User: A histidine sits beside a hydrophobic patch on the target, Rpo4, a subunit of RNA polymerase from Thermococci. How does this minibinder meet it?

Target: MIGRKKLEEHYITIAEAKELLERRHAEGLAENPEEPMFYEARVSLEHAERFAKLKPEQARELKEKLMGLFDWINERIAAKLVDILPEDYLDIRVIFAKEEYMPTPEEAEEIIKVS

Starting binder: SEEERREEARRLAEELLEELREGEDDALFAVVDVDVDEDGNVEILVLRIELDEDGNPASPQFKLEIYQ

A model of the two together, with the target as the first chain:
């Protein structure tokens, strides 16, 4: 198969995904108002509209801040933290349940403070 | 022409989407941008979100993938 190659991949926040999908939707309306988005894009946008908690600028800023907080917070974990905005240690434990590292209570408190 | 180039880029994006769907049935793929860079290469930005067993988004996490 002579296909496209994936050059990059990034975990992004729901807020950032919403921004991209809204922009695509607006472009789609200008191009074909009868069908501005394919089904998959519409489902993705509906999901993002339902679950985004922050504005995209806020989400980007917080993601960068979290990635700088501890070296075991990678891009995937940071995006998940932004999307959930944990309020207590139980939330942190759920987020990290399947991760290789579980934050200590003190580390979790730092994450919650930044959030 | 510019319009012909845009139409070809869209065709390539649709082809990519079909290939991605065939390769992975537990995720949704949405093209969010198609662009041609200064070297004439087509760049396609695709959002990916995992699906649950019922075919709904299972996790809130999106991944942005860039294809050329």
């Amino acid at each position: 198969m002579i296909g496209r190659k994936k050059l990059e991949e990034h975990y992004i926040t729901i807020a950032e995904a919403k921004e991209l999908l809204e922009r695509r939707h607006a472009e789609g309306l200008a191009e074909n108002p009868e069908e501005p988005m394919f089904y998959e894009a519409r489902v993705s946008l509906e999901h993002a509209e339902r679950f985004a908690k922050l504005k995209p600028e806020q989400a980007r800023e917080l993601k960068e801040k979290l990635m700088g907080l501890f070296d075991w917070i990678n891009e995937r974990i940071a995006a998940k933290l932004v999307d959930i905005l944990p309020e207590d240690y139980l939330d942190i434990r759920v987020i990290f349940a399947k991760e290789e590292y579980m934050p200590t209570p003190e580390e979790a408190e730092e994450i919650i403070k930044v959030s | 022409s510019e319009e012909e180039r845009r139409e070809e880029a869209r065709r390539l994006a649709e082809e990519l989407l079909e290939e991605l769907r065939e390769g992975e049935d537990d995720a949704l793929f949405a093209v969010v941008d198609v662009d041609v860079d200064e070297d004439g290469n087509v760049e396609i930005l695709v959002l990916r979100i995992e699906l649950d067993e019922d075919g709904n988004p299972a996790s809130p996490q999106f991944k942005l993938e860039i294809y050329q």

Reply: The binder's third strand pairs with a target strand and sets F62 against that histidine, target H47. All structures here, and every verdict on binding, are computed rather than measured. Each candidate is compared with the reference, the best design so far. Mutations are always in the binder.

User: Take R21L, P60D, F62K and Y67D. On the target, R21 pairs with E40, P60 touches I14, F62 fills the patch (I14, A17, L21, S44, H47, A48), and Y67 lies along R4 to K6. How does this candidate stack up?

Reply: Far behind in predicted binding. K62 keeps its backbone hydrogen bond to target I12 but loses its packing, probably because a charged chain suits the patch poorly. The E40 salt bridge also goes, while D67 gains one with target R4.

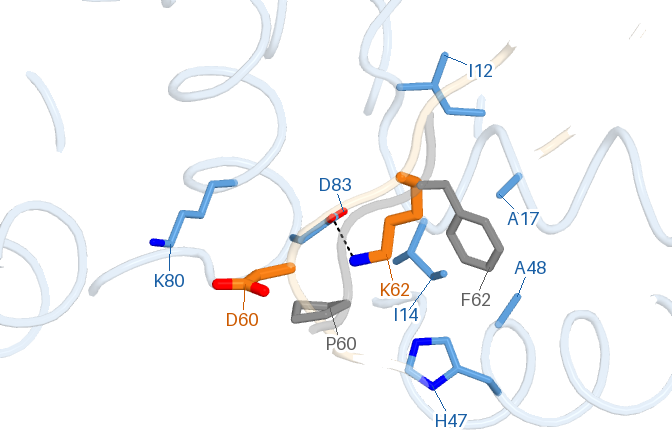
F62K and P60D near target I14, H47 and K80, with old side chains gray, new ones orange and the target blue. Here and below, any dashes link polar atoms that lie close in one sampled model; the text goes by what most predictions agree on, which may be fewer bonds.

User: Next are L16V, R21Q, P57N and F62R. L16 touches target R4, and P57 target V43 and H47. True or false: predicted binding drops?

Reply: True. R62 touches target I14 and hydrogen-bonds to H47, but covers little of the patch. Q21 and N57 make no lasting contact, so the cost may be shared.

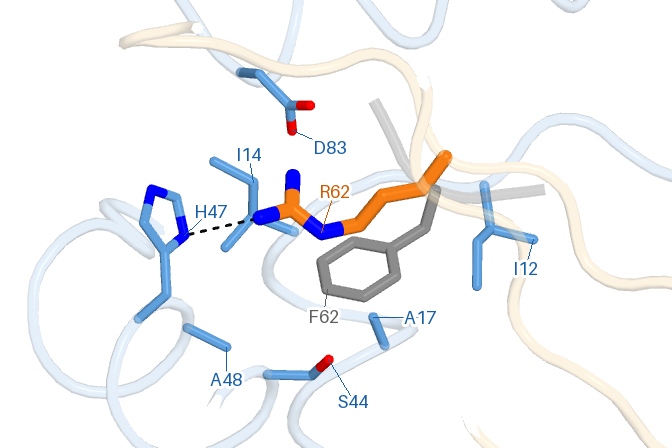
F62R near target I14, A17 and H47.

User: Gain, loss or no change from E19V, V32D, S59L and F62M? V32 rests on target L20 and L21; E19 and S59 only graze the target.

Reply: A large predicted loss. M62 packs only against target I14, and D32 trades the leucines for a salt bridge with target R23. Thinner hydrophobic coverage is the likely cause.

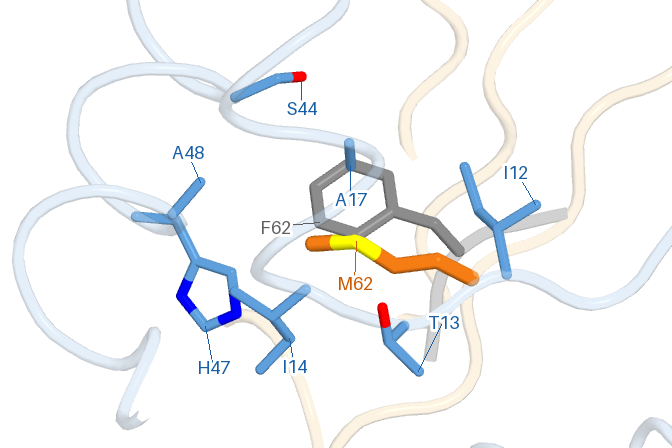
F62M near target I14, A17 and H47.

User: Do F29H, A30V, L45Y and P60V improve the fit? A30 touches target A41, F29 brushes target E40, and L45 has no stable partner.

Reply: No, predicted binding worsens. Y45 reaches target L20, but the binder shifts and loses contacts with target R4, E40 and V43, which may outweigh that.

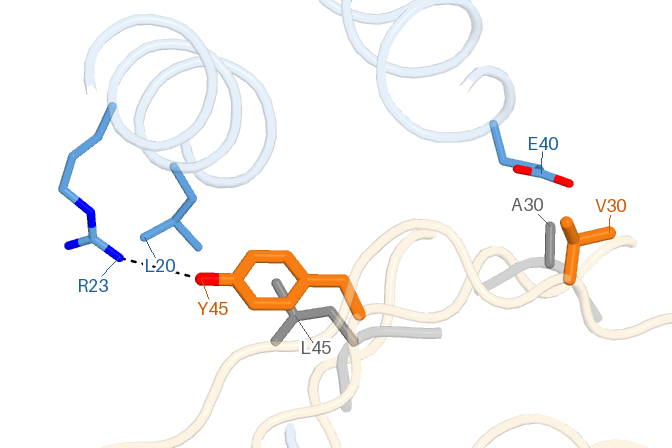
A30V and L45Y near target L20, R23 and E40, with the old binder overlaid on the new pose.

User: Where do R21K and L64N rank? L64, on the third strand, packs against target I12 and L20.

Reply: Behind the reference in predicted binding. K21 preserves the salt bridge to target E40, while N64 loses L20. That suggests a short polar amide serves this hydrophobic spot less well.

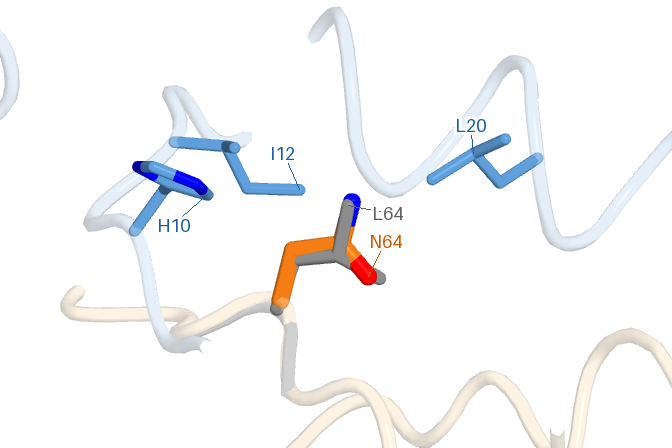
L64N near target H10, I12 and L20.

User: F29H and S59A replace residues that only brush target E40 and H47. True or false: the binder is expected to bind less well?

Reply: True. Neither new residue holds a contact, and the binder moves, losing its bridge to target E40. Such faint original contacts don't explain the move.

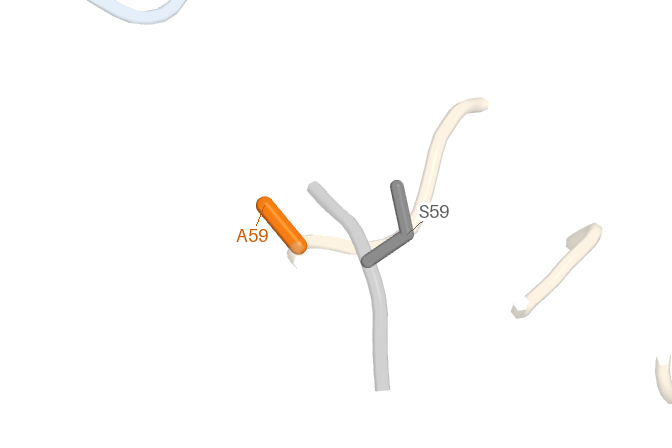
S59A, with no target residue close enough to show.

User: Gain, loss or no change from R10W and K63M? R10 skims target E31; K63 lies over target Y11 and pairs with E9.

Reply: Essentially no predicted change. W10 finds target R24, and M63 still packs on E9 and Y11. The salt bridge seems dispensable here.

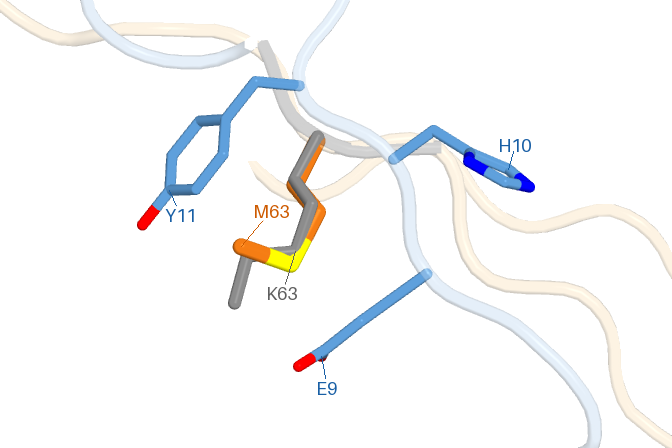
K63M near target E9, H10 and Y11.

User: Do I49L and K63Q make a better match? I49, on the second strand, touches target H47.

Reply: No, predicted binding stays about the same. L49 keeps that contact, and Q63 keeps target Y11 while releasing E9. Covering the tyrosine may matter more than the charge.

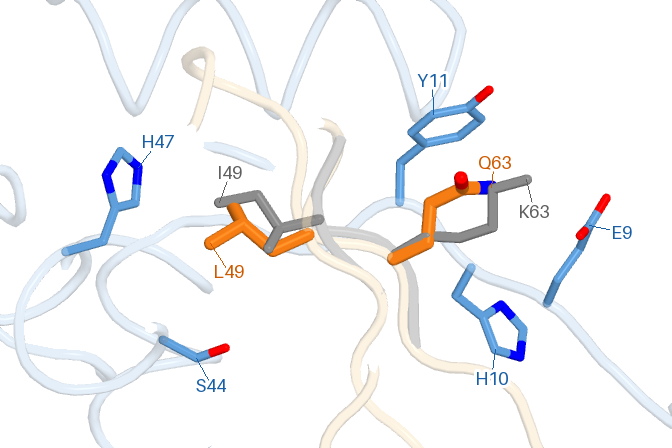
K63Q and I49L near target E9, Y11 and H47.

User: How do E19Q, V32F, P60S and F62Y compare? The last three alter packing on target L20, L21, I14 and the surrounding patch.

Reply: They fall far behind in the prediction. Y62 hydrogen-bonds to target H47 and the S44 backbone but loses L21 and A48. F32 also leaves L21, and S60 leaves I14, so the blame can't be assigned to one mutation.

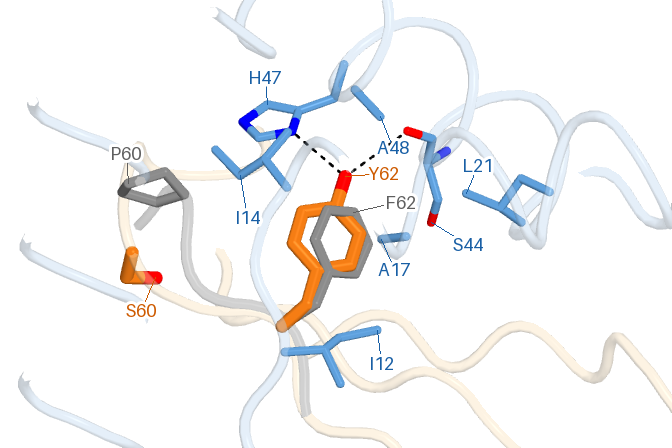
F62Y and P60S near target I14, S44 and H47.

User: Now A30F, Q61W, F62Y and K63L. Q61 packs on target Y11 and hydrogen-bonds to the R76 backbone. True or false: modelled binding weakens?

Reply: True, by a wide margin. W61 touches both residues but loses the hydrogen bond, and binder R21, L28 and V32 each lose a contact. The added bulk may unsettle the fit.

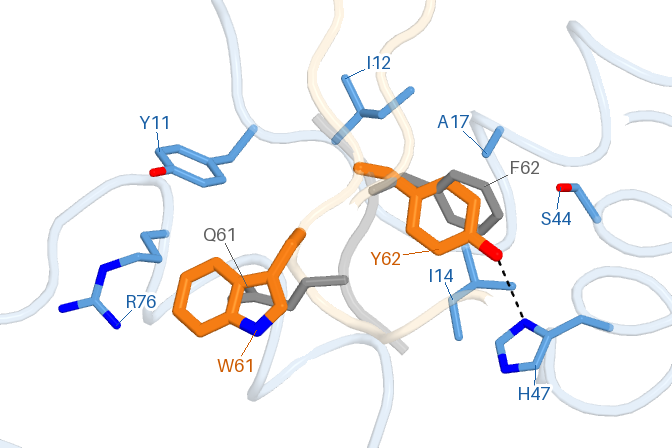
F62Y and Q61W near target Y11, H47 and R76.

User: Gain, loss or no change from R21E and F62Y, replacing the partner of target E40 and the ring in the patch?

Reply: A predicted loss. E21 now faces E40 with the same charge, a plausible penalty. Y62 again hydrogen-bonds to target S44 and H47, but its own effect can't be separated out.

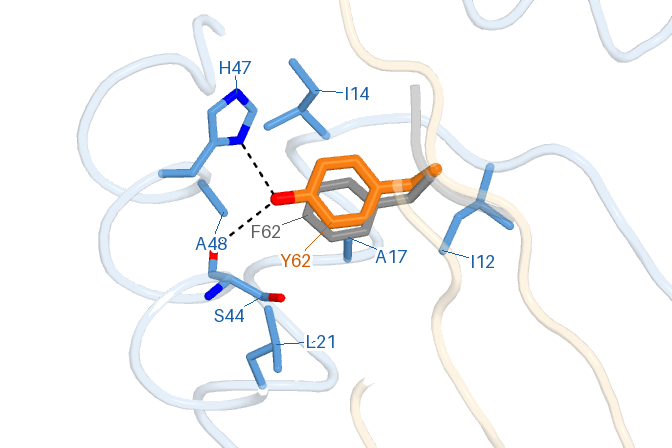
F62Y near target A17, S44 and H47.

User: Do L28Y and Y67Q improve complementarity? L28 rests on target E40 and V43, and Y67 on target R4, K5 and K6.

Reply: No, predicted binding is much worse. Y28 keeps its contacts and adds target Y39, while Q67 retains only K6. Losing a flat ring against those long basic side chains is one likely cost.

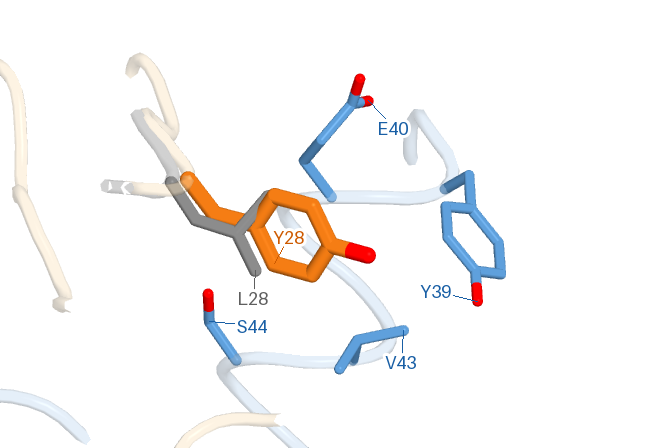
L28Y near target Y39, E40 and V43.

User: What about L47Y, Q61E, Y67W and Q68D? L47 packs on target A17, L20 and L21; Q68 pairs its backbone with target K5 and touches L7.

Reply: That candidate trails in predicted binding. E61 bridges to target K80, and W67 and D68 add contacts. But Y47 leaves its hydrophobic partners and the binder shifts, perhaps because tyrosine is too large there.

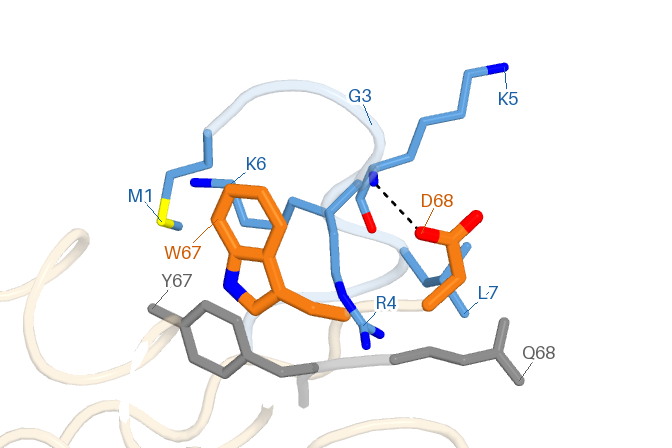
Y67W and Q68D near target R4, K5 and L7.

User: Consider D35H and P60I. D35, on the first strand, has no lasting contact, and P60 touches target I14. True or false: predicted binding declines?

Reply: False, it improves, and this becomes the reference. H35 packs on target R24, while I60 only grazes H47 and D83. The binder repositions, giving up its bridge to target E40, but binder V32 gains a backbone bond to target A41 and binder D26 pairs with target K98. The gain may lie in this new arrangement.

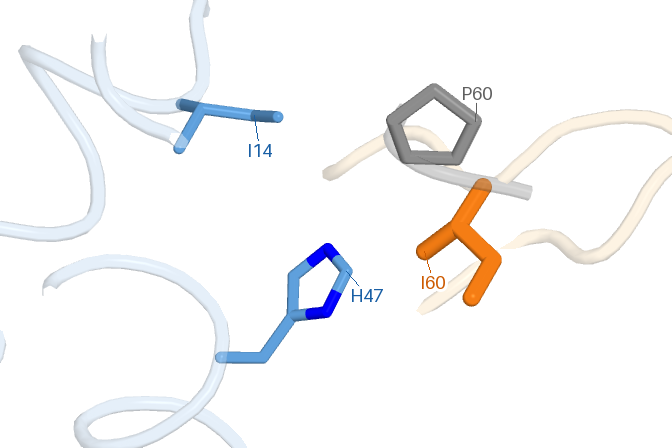
P60I near target I14 and H47.

User: From that reference, gain, loss or no change with D26E and R48E? D26 pairs with target K98; R48 packs on target Y11, near the like-charged R76.

Reply: A predicted loss. E26 misses K98, and E48 swaps packing on Y11 for a hydrogen bond. Relieving the repulsion apparently doesn't compensate.

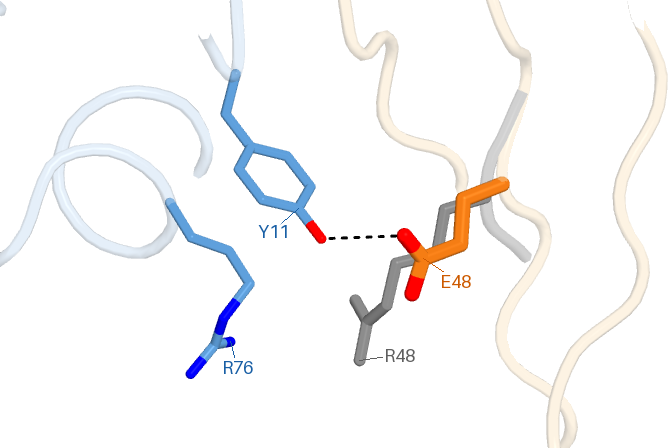
R48E near target Y11 and R76.

User: Do D33E, H35P, E50F and L51P fit better? D33 and H35 contact target R24, E50 pairs with target K80, and the L51 backbone bonds to target K98.

Reply: No, modelled binding falls sharply. E33 turns to target R23, the other three lose their partners, and the binder shifts. Proline lacks a backbone NH, so two of them may also disrupt the strands.

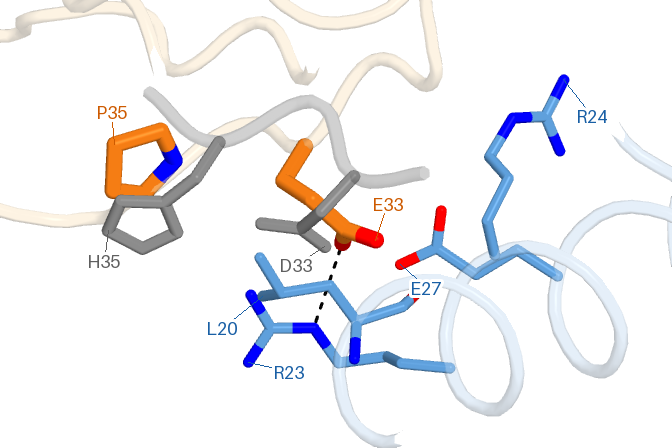
D33E and H35P near target R23, R24 and E27, with the old binder overlaid on the new pose.

User: How do H35D and E65R measure up? H35 rests on target R24; E65 pairs with target K6 but lies near E9.

Reply: Roughly level in the prediction, so neither is kept. D35 bridges to target R24 but sits near E27, and R65 bridges to target E9 but sits near K6. Attraction and repulsion may cancel.

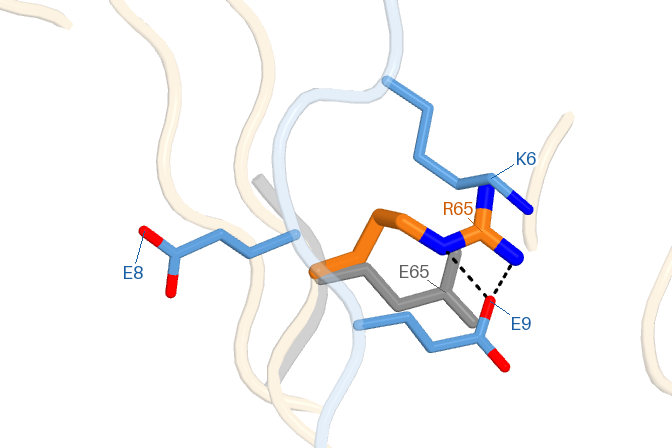
E65R near target K6, E8 and E9.

User: Take K63Q and Q68E. K63 contacts target E9 and Y11, and Q68 target K5 and L7. True or false: expected binding is weaker?

Reply: True. Q63 releases E9, E68 keeps its contacts, and binder R48 loses Y11. K63Q was tolerated earlier, so Q68E or the changed pose may be responsible; the contacts don't settle it.

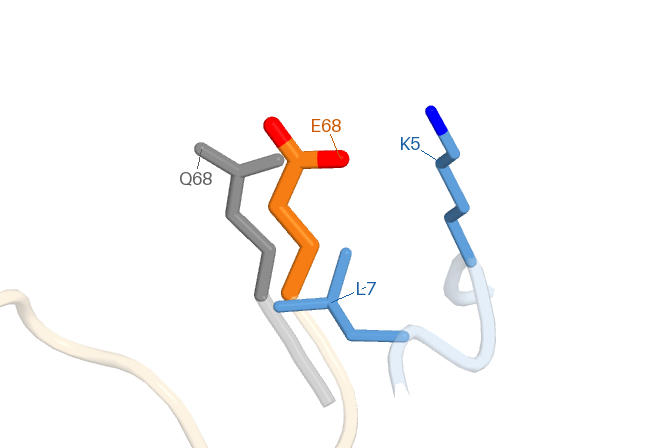
Q68E near target K5 and L7.

User: Gain, loss or no change from L16W, F62Y, E65R and I66R? L16 now has no stable contact. On the target, F62 touches I12, I14, A17 and S44, E65 pairs with K6, and I66 packs on L7 and E8.

Reply: A predicted gain, making this the reference. W16 packs on target E9, while R65 and R66 form salt bridges with target E9 and E8. Y62 keeps the ring's packing and hydrogen-bonds to target H47 and the S44 backbone. Earlier candidates with F62Y lost, so the pose or the accompanying mutations probably matter.

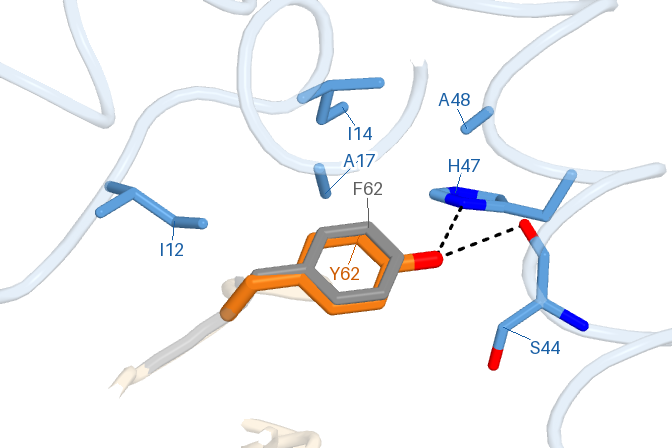
F62Y near target I14, S44 and H47.

User: Which design is best overall, and what does this target want?

Reply: The best predicted binder carries D35H and P60I, plus L16W, F62Y, E65R and I66R.

Final binder: SEEERREEARRLAEEWLEELREGEDDALFAVVDVHVDEDGNVEILVLRIELDEDGNPASIQYKLRRYQ

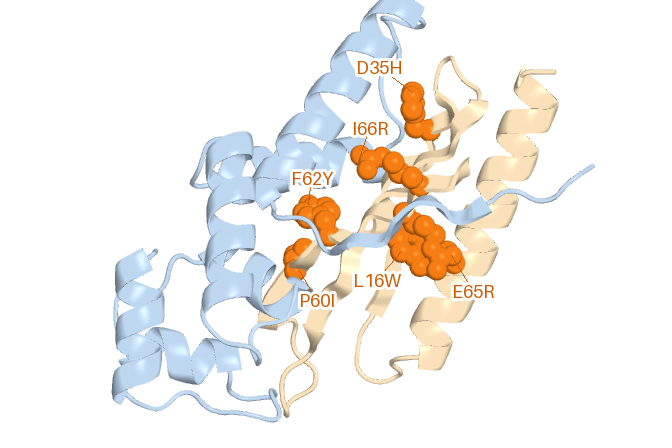
The final complex, with the target pale blue, the binder pale orange and side chains changed from the start as orange spheres.

The predictions favor a binder strand, positions 62 to 68, whose backbone pairs with the target between K5 and I12. Along it, they favor an aromatic ring at 62 for the patch beside target H47, leucine at 64 against target I12 and L20, and tyrosine at 67 against target R4 and K6. Position 63 tolerates several side chains that cover target Y11.

Around that strand, the best model matches charges: binder R65 and R66 meet target E9 and E8, binder D33 and E43 meet target R24, and binder E50 meets target K80.

Since mutations always came in groups, the warnings are inferences. The predictions disfavor charged or flexible replacements at 62, a short polar residue at 64, removing the ring at 67, and prolines at 35 and 51.